# A minibinder against a tyrosine-bearing loop of a putative phosphoglycerate mutase

A tyrosine stands at the head of a proline-glycine-proline-glycine stretch on the surface of the target, a putative phosphoglycerate mutase from Actinomycetes. Its loop, a nearby helix and a few neighbouring segments form the site for a helical minibinder of 63 residues.

Target sequence: MRLLLLRHGQTPSNVGGILDAAYPGPGLTDLGHAQARAVPDALAGEDIAGIHVSRLLRTHETAAPLAAARGISPRLTEGIEEIRAGELQGRQDADAVRAYQGMHHRWSAGEFDDGVPGGESGQQFWDRWTAALRHISGLYAEGASVVVVSHGAAIRTFAAVAGGLGAASLAERPLFNTGLVTVVGSVESGWSVEDWEASPVGGEHLLSGTKHDVTADDRAEARA

Starting binder: MSEYEKAYKDPRLLVEAMREYAKKRGGSLEKYKNFARDDIELFDLSEERKELWKEVLKELEKE

Predicted complex (target, then binder):
């Protein structure tokens, strides 16, 4: 099957450079809504069998225009939430950002039992993601295309690990709000990255320009 | 049970989180009421999740 892993639209936490993985999360900014409204036309060539959203509300707002255009009720799916920030939740300083981003790099280097205090390990992240994908795969025919609206760090880390891209490629593969990573395969055969559209699928005019989106790009600037 | 899982299943903890986000982000509780209404109407949710949203709406409307 094909999974269209869509990052949610811009939130105030993305603008502020805030590590924000807590439930329920903020909604979208005005730019975030513009990004979400452009998704239906950008995906017009895709034969979408279903739409899945995480428990975090920004994914619901992002999915809503596509859901309306296609007449598809999105499914709330546990396990596709952002990588938990633990004690780093709500921080925006350089030390917190480096710790959060460095955790994903260490997972790719085989330190999969590592995690931030109060957060999750790489193994816990992988187990919940793969369980969610198994659940999603059971709902559709082989070869179906399914949209999964999820989060920047979670999508980038999953795709890098599943695609065999390694930690070094995370630094070279940003994923901005409403960017899209397409993976193909199955739970049984594994997943391959078919396409990685870092920019908003609605067009480059929907790029914010903020330097502080710390889950989009490992080179984003932390706030002082 | 993690703090995340507790808030996910407890409407009072969820309302507290919503109030904190509205206060810190310049949002309003009316936006969160609209999210709950839209999720109930437009999304394929379990009956348990729908009942949780109804309880959240009830708590938010006590303001």
């Amino acid at each position: 099957m094909r999974l269209l892993l869509l990052r949610h639209g811009q939130t105030p936490s993305n603008v502020g450079g805030i590590l924000d993985a807590a439930y329920p999360g903020p909604g979208l900014t005005d730019l975030g809504h513009a990004q979400a409204r452009a998704v239906p036309d950008a995906l017009a060539g895709e034969d979408i069998a279903g739409i899945h959203v995480s428990r975090l509300l920004r994914t619901h707002e992002t999915a809503a225009p596509l859901a309306a255009a296609r007449g598809i009720s999105p499914r709330l799916t546990e396990g596709i939430e952002e990588i938990r920030a633990g004690e780093l939740q709500g921080r925006q300083d350089a030390d917190a950002v480096r710790a959060y981003q460095g955790m994903h790099h260490r997972w790719s280097a085989g330190e999969f039992d590592d995690g931030v205090p109060g957060g999750e390990s790489g193994q816990q992240f992988w187990d919940r993601w793969t369980a969610a994908l198994r659940h999603i795969s059971g709902l559709y025919a082989e070869g179906a295309s399914v949209v999964v609206v999820s989060h920047g760090a979670a999508i980038r880390t999953f795709a890098a690990v599943a695609g065999g891209l390694g930690a070094a490629s995370l630094a070279e593969r940003p994923l901005f709000n409403t960017g899209l990573v397409t993976v193909v395969g199955s739970v049984e055969s594994g997943w391959s990255v078919e396409d990685w559209e870092a920019s908003p699928v609605g067009g480059e005019h929907l790029l914010s320009g903020t330097k502080h989106d710390v889950t989009a790009d490992d080179r984003a600037e932390a706030r002082a | 049970m993690s703090e995340y899982e507790k808030a996910y299943k407890d409407p009072r903890l969820l309302v507290e989180a919503m109030r904190e986000y509205a206060k810190k982000r310049g949002g309003s509780l009316e936006k969160y009421k609209n999210f709950a209404r839209d999720d109930i109407e437009l999304f394929d949710l379990s009956e348990e999740r729908k009942e949780l949203w109804k309880e959240v709406l009830k708590e938010l409307e006590k303001e």

All structures here are predicted, and each outcome comes from comparing computed interfaces, with nothing measured. Mutations are always in the binder, and each variant is built on the best design so far.

## Around target H60 and R55

F43W, in the loop after binder helix 3, is predicted to bind worse than the starting design. The phenylalanine lies against target V53, H60 and P74, a largely nonpolar patch that suits a plain ring. With tryptophan, the binder cannot be placed reliably, so there are no new contacts to read. The larger ring may simply not fit, and the phenylalanine stays.

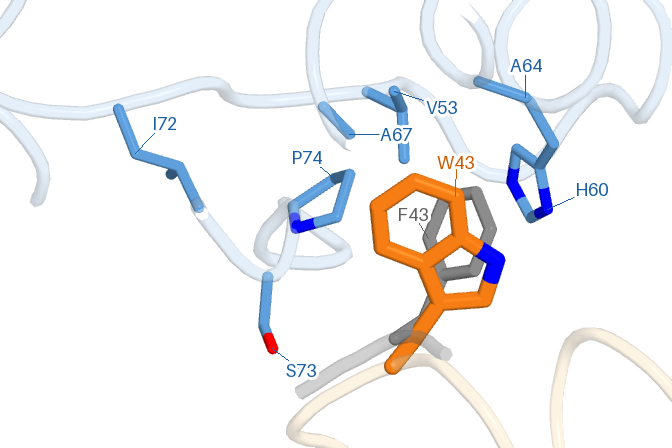
F43W laid onto the earlier design's pose, with the old side chain in gray, the new one in orange and target residues, including V53, H60 and P74, in blue. Each close-up shows one of several predicted models, with close polar atoms joined by dashes; only those that persist from model to model count as bonds in the text.

With E5N and A7L together in helix 1, the modelled interaction gets weaker. Binder E5 forms a salt bridge with target R55, while A7 only grazes target Y23, the loop tyrosine. The variant's position is uncertain. Asparagine has no charge to offer the arginine and leucine could crowd the tyrosine, but the pair does not tell us which matters.

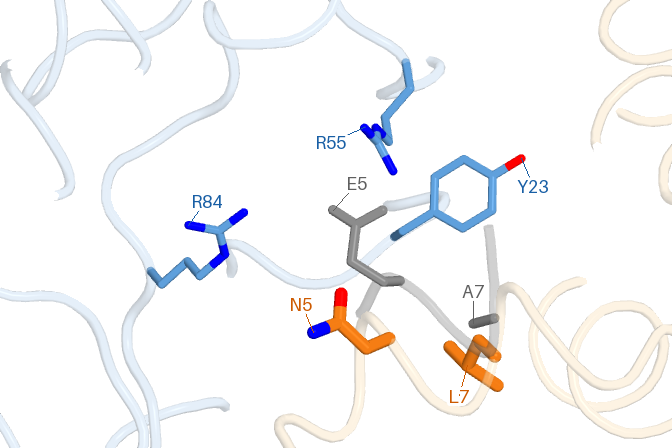
E5N and A7L, with target Y23, R55 and R84.

## Along the target's proline-glycine loop

Y21N, in helix 2, lowers the predicted affinity. Binder Y21 hydrogen-bonds to target D20 and spreads its ring over D20, P24, G25 and P26. Prolines and glycines offer rings and exposed backbone, a good resting place for an aromatic face. The variant yields no trustworthy complex, and asparagine is probably too short to cover that surface.

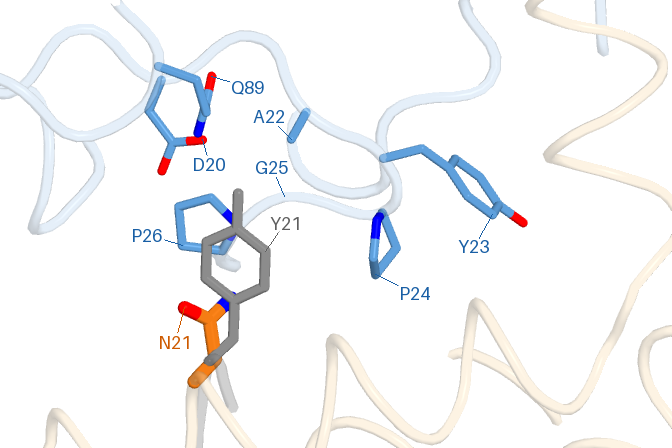
Y21N laid onto the earlier pose, near target D20, P24, G25 and P26.

K31H, in helix 3, is predicted to bind more weakly. The lysine donates a hydrogen bond to the backbone of target L28, just beyond the prolines and glycines. With histidine, the binder has no well-defined position. A rigid ring may be harder to accommodate here than a flexible chain.

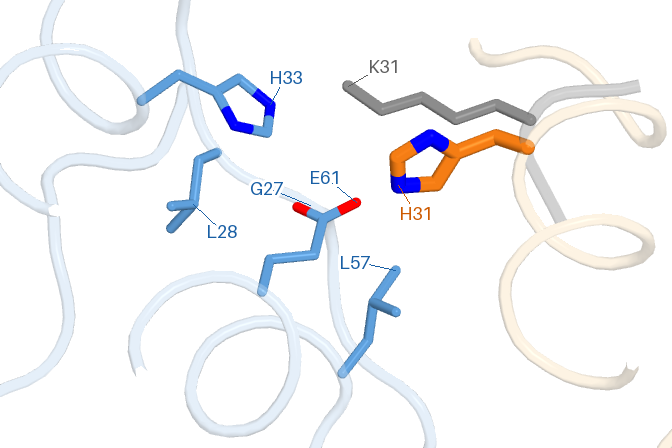
K31H beside target G27, L28, H33 and E61.

## Binder helix 3 and its neighbours

D44Y, in the loop after helix 3, weakens the modelled interaction. Binder D44 makes a backbone-to-backbone hydrogen bond with target P74 and a salt bridge with target R75. Tyrosine could in principle keep the backbone bond, so the missing charge or an altered loop shape is a likelier cause, though the variant's placement is too doubtful to check.

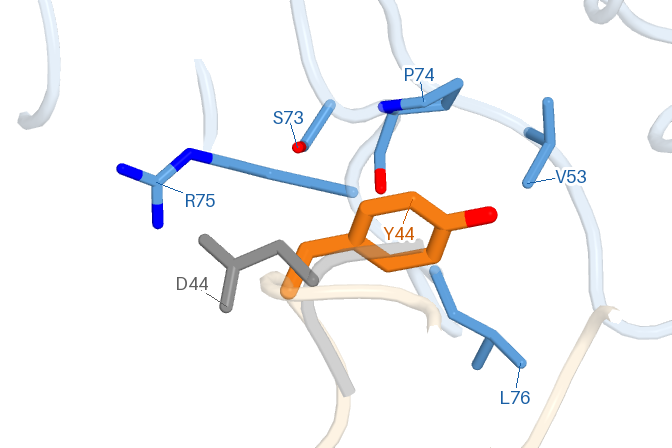
D44Y overlaid on the earlier pose, with target S73, P74 and R75.

K31S and D39E, both in helix 3, leave predicted affinity about the same. Serine gives up the bond to target L28 and finds no lasting partner. The longer glutamate keeps the aspartate's hydrogen bond to target H60 and also rests against that residue, while binder L14 slips off target P24. Gains and losses may cancel, or all may be small. Neither mutation is carried forward.

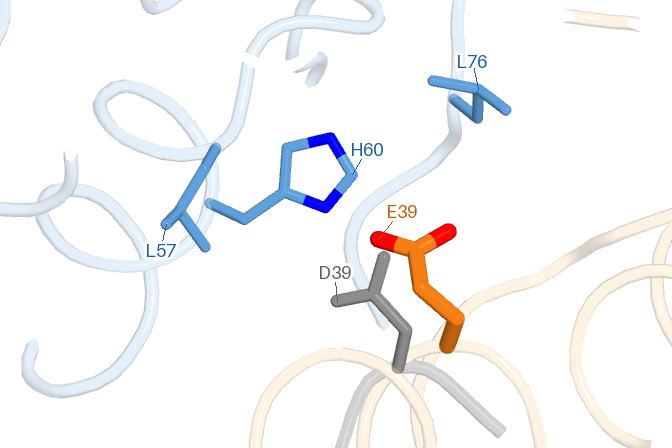
D39E with target L57, H60 and L76.

Combining L14V in helix 2 with F35K in helix 3 gives a variant predicted to bind worse. Binder L14 touches target Y23 and P24, and F35 covers target L57. Valine shortens one hydrophobic side chain, and lysine puts a charge in place of the other. Either could be responsible, and no dependable arrangement emerges to tell them apart.

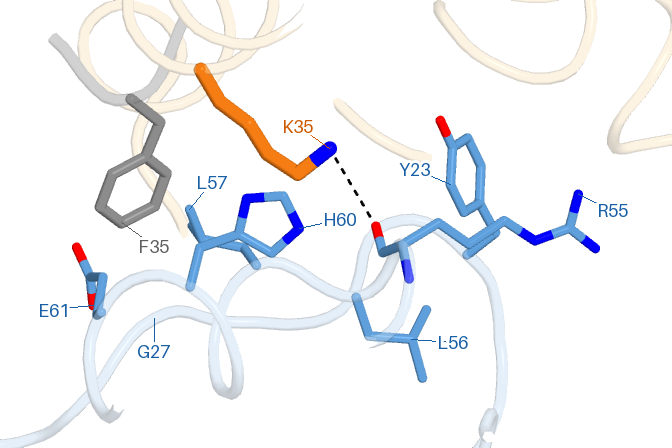
F35K near target L57, H60 and E61.

For L14Y with D44S, predicted affinity is lower. This pair puts a larger side chain where leucine meets target Y23 and P24, and removes the charge that pairs with target R75. The binding geometry is unresolved. Loss of the salt bridge would agree with D44Y, but crowding at position 14 is also possible.

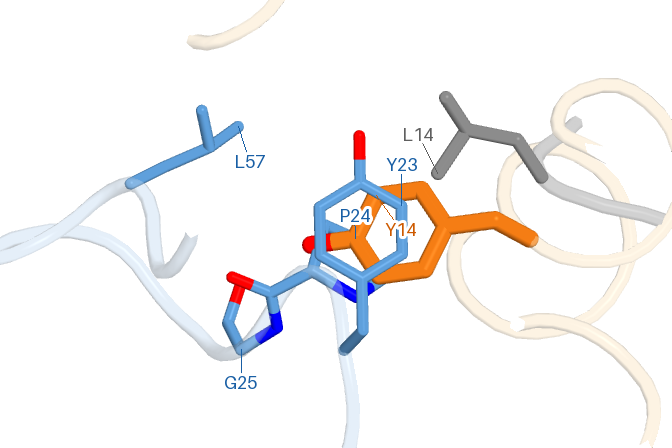
L14Y laid onto the earlier pose, beside target Y23, P24, G25 and L57.

K31W is predicted to bind more weakly than the starting design, which is still the best design so far. An indole replaces the lysine that reaches target L28, and the binder no longer settles convincingly. Since the serine-containing variant loses that bond at no net cost, the trouble with histidine and tryptophan is more plausibly their bulky rings.

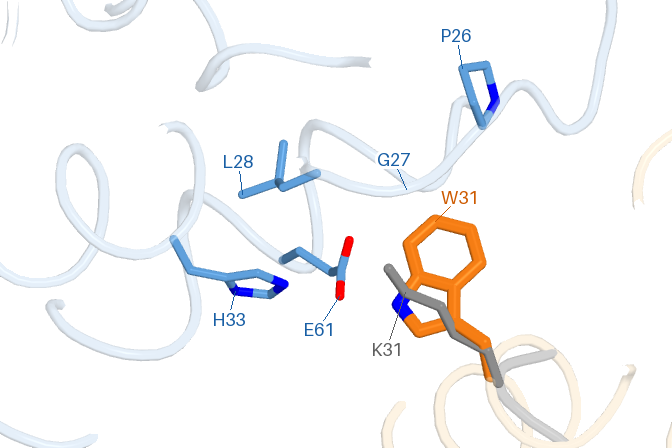
K31W overlaid on the earlier pose, among target G27, L28, H33 and E61.

## Target Y23 and its surroundings

Y4D, in helix 1, is predicted to bind far more tightly. The original tyrosine sits among target Y23, R55, L56 and E81. Aspartate instead lies against target A22 and Y23 and hydrogen-bonds to the Y23 backbone. Contacts also appear farther away: binder Y21 bonds to the backbone of target A22, and binder K31 meets target G27 and forms a salt bridge with E61.

A short hydrogen-bond acceptor seems to let the whole binder seat better along the loop, even though the large ring it replaces touches more of the target. Y4D is carried forward in the new best design so far.

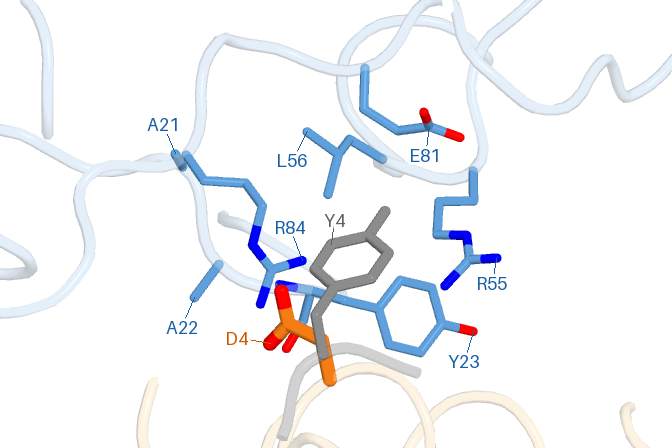
Y4D with target A22, Y23, R55, L56 and E81.

On that background, R25E in helix 2 leaves the modelled interaction essentially unchanged. The arginine hydrogen-bonds to target S13, leans on I18 and forms a salt bridge with D20, whereas glutamate only touches target P12. The contacts that binder Y21 and K31 gain with Y4D disappear too. These losses do not explain the level outcome, and they caution against crediting those distant contacts for the effect of Y4D. Arginine is kept.

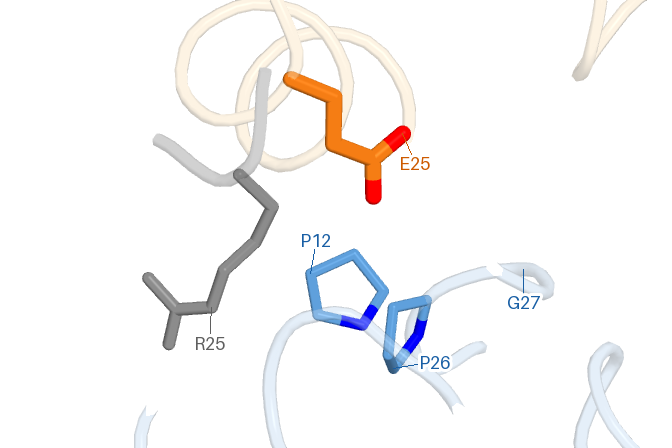
R25E, with the old binder laid onto the new pose, near target P12, P26 and G27.

With Y8R in helix 1 and F43Y in the loop, predicted affinity is far lower. Binder Y8 lies against target Y23 and R55 and hydrogen-bonds to E78, and F43 occupies the patch at target V53, H60 and P74. No credible complex results. Arginine might be repelled by target R55, or the added hydroxyl at position 43 might lack room or a partner.

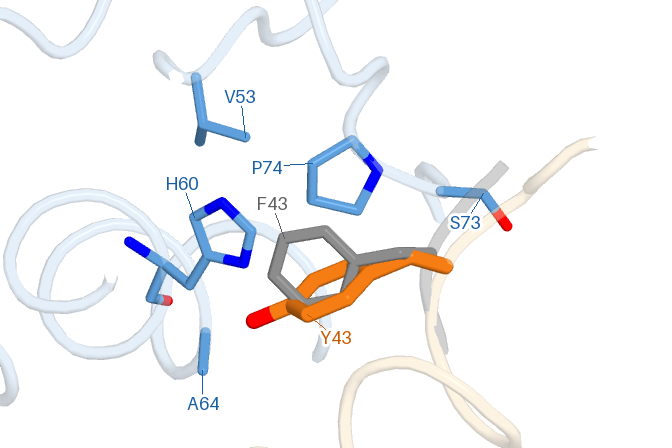
F43Y laid onto the earlier pose, with target V53, H60 and P74.

R49V, in helix 4, is predicted to bind worse. The long arginine hydrogen-bonds to target Y23 and runs alongside L76. Valine loses the bond and hardly reaches L76, and binder Y8 also loses its bond to target E78. Reach and a polar tip appear useful in this design, so R49 stays.

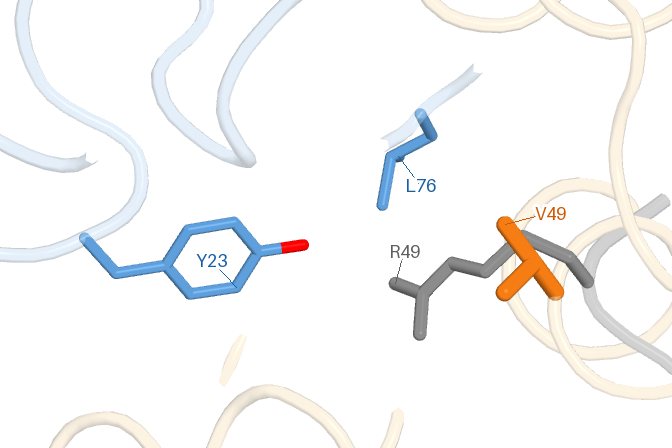
R49V beside target Y23 and L76.

## The target helix bearing L57, H60 and E61

With Y32F, in helix 3, the modelled interaction gets weaker. Either ring contacts target L57, but only tyrosine can hydrogen-bond to the backbone of target G25. Binder Y21 also loses its hold on target D20 and its bond to the A22 backbone. Only a hydroxyl has been removed, which suggests that this group helps align the target loop against helix 2. The tyrosine is retained.

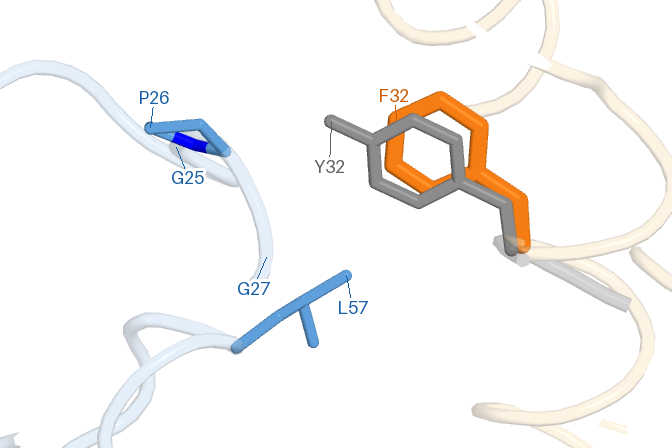
Y32F with target G25, P26, G27 and L57.

K31S and F35M, both in helix 3, are together predicted to bind better. Beforehand, the lysine touches target G27, hydrogen-bonds to H33 and the L28 backbone, and pairs with E61. Serine trades all this for a hydrogen bond to E61. Methionine keeps the phenylalanine's contacts with target L57 and E61 and exchanges G27 for H60, while binder Y21 loses its bond to target A22.

A small polar residue and a flexible hydrophobic one may together follow the target helix more closely. Neither is tested alone, and the earlier K31S variant has a different partner and background, so the credit belongs to the pair. Both join Y4D in the best design so far.

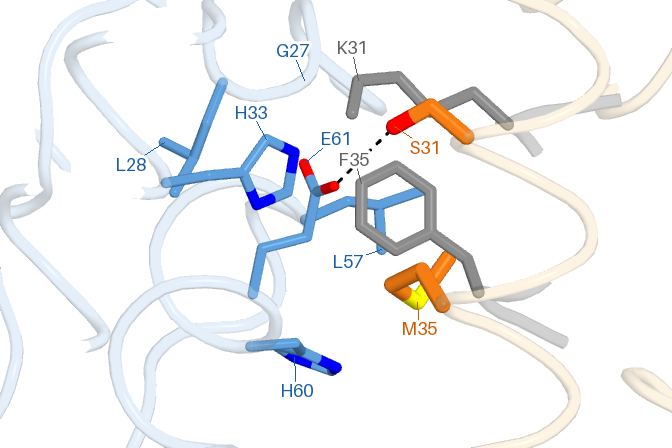
K31S and F35M among target G27, L28, H33, L57, H60 and E61.

Y21K with M35K is predicted to bind far more weakly. Lysines replace both the ring that covers target P24, G25 and P26 and the methionine lying on target L57, H60 and E61. Target D20 and E61 might look like inviting charge partners, yet the binder finds no reliable position. Lost nonpolar packing would fit the earlier Y21N and F35K variants, although the share of each mutation is unknown.

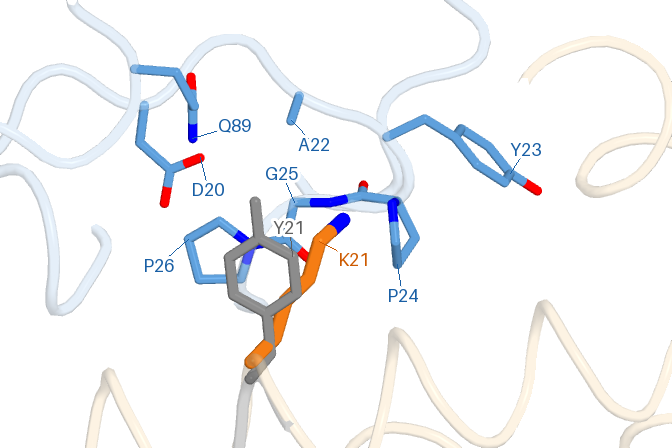
Y21K overlaid on the earlier pose, near target D20, P24, G25 and P26.

When L42K, at the end of helix 3, is paired with F43Y, the modelled interaction gets much weaker. Binder L42 bonds to target S73 through its own backbone, which lysine could also do, and F43 rests on target V53, H60 and P74. The variant's geometry is too uncertain to interpret. Suspicion falls on F43Y, since both variants containing it fare far worse, but it is never tested alone.

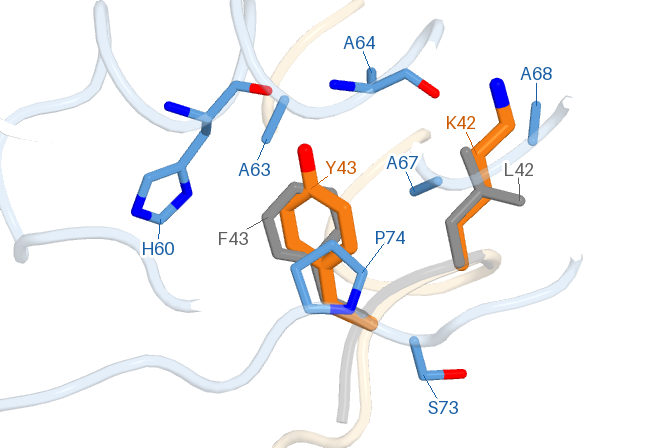
F43Y and L42K laid onto the earlier pose, with target H60, A64, S73 and P74.

## The whole interface

The best design overall carries Y4D, K31S and F35M. It is predicted to bind far better than the start, and its interface is modelled with confidence.

Final binder: MSEDEKAYKDPRLLVEAMREYAKKRGGSLESYKNMARDDIELFDLSEERKELWKEVLKELEKE

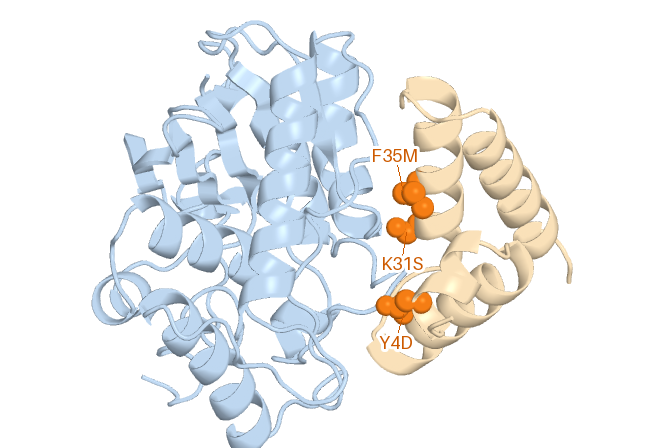
The final complex, with the target in pale blue, the binder in pale orange and the side chains that differ from the start as orange spheres.

Along the target's tyrosine loop, the predictions favor hydrogen bonds to exposed backbone combined with nonpolar cover. That means a short aspartate at binder position 4 for the backbone of target Y23, a tyrosine at 32 whose hydroxyl reaches target G25, and a tyrosine at 21 lying across the prolines and bonding to target D20. Binder Y8 and L14 rest against target Y23, and E5 pairs with target R55, though these are only mutated alongside other positions. Arginine is favored over valine at 49, despite making no steady contact in the final complex, while position 25 tolerates a charge reversal.

Toward the target helix and the segment beyond it, the predictions favor serine at binder position 31 together with methionine at 35, an acid at 39 for target H60, phenylalanine at 43, and aspartate at 44 for target R75. They argue against bulky rings at 31, a larger ring at 43, and loss of the hydroxyl at 32 or the charge at 44. On the evidence of paired mutations, they also disfavor lysine at the packing positions 21 and 35, even with a target acid close by.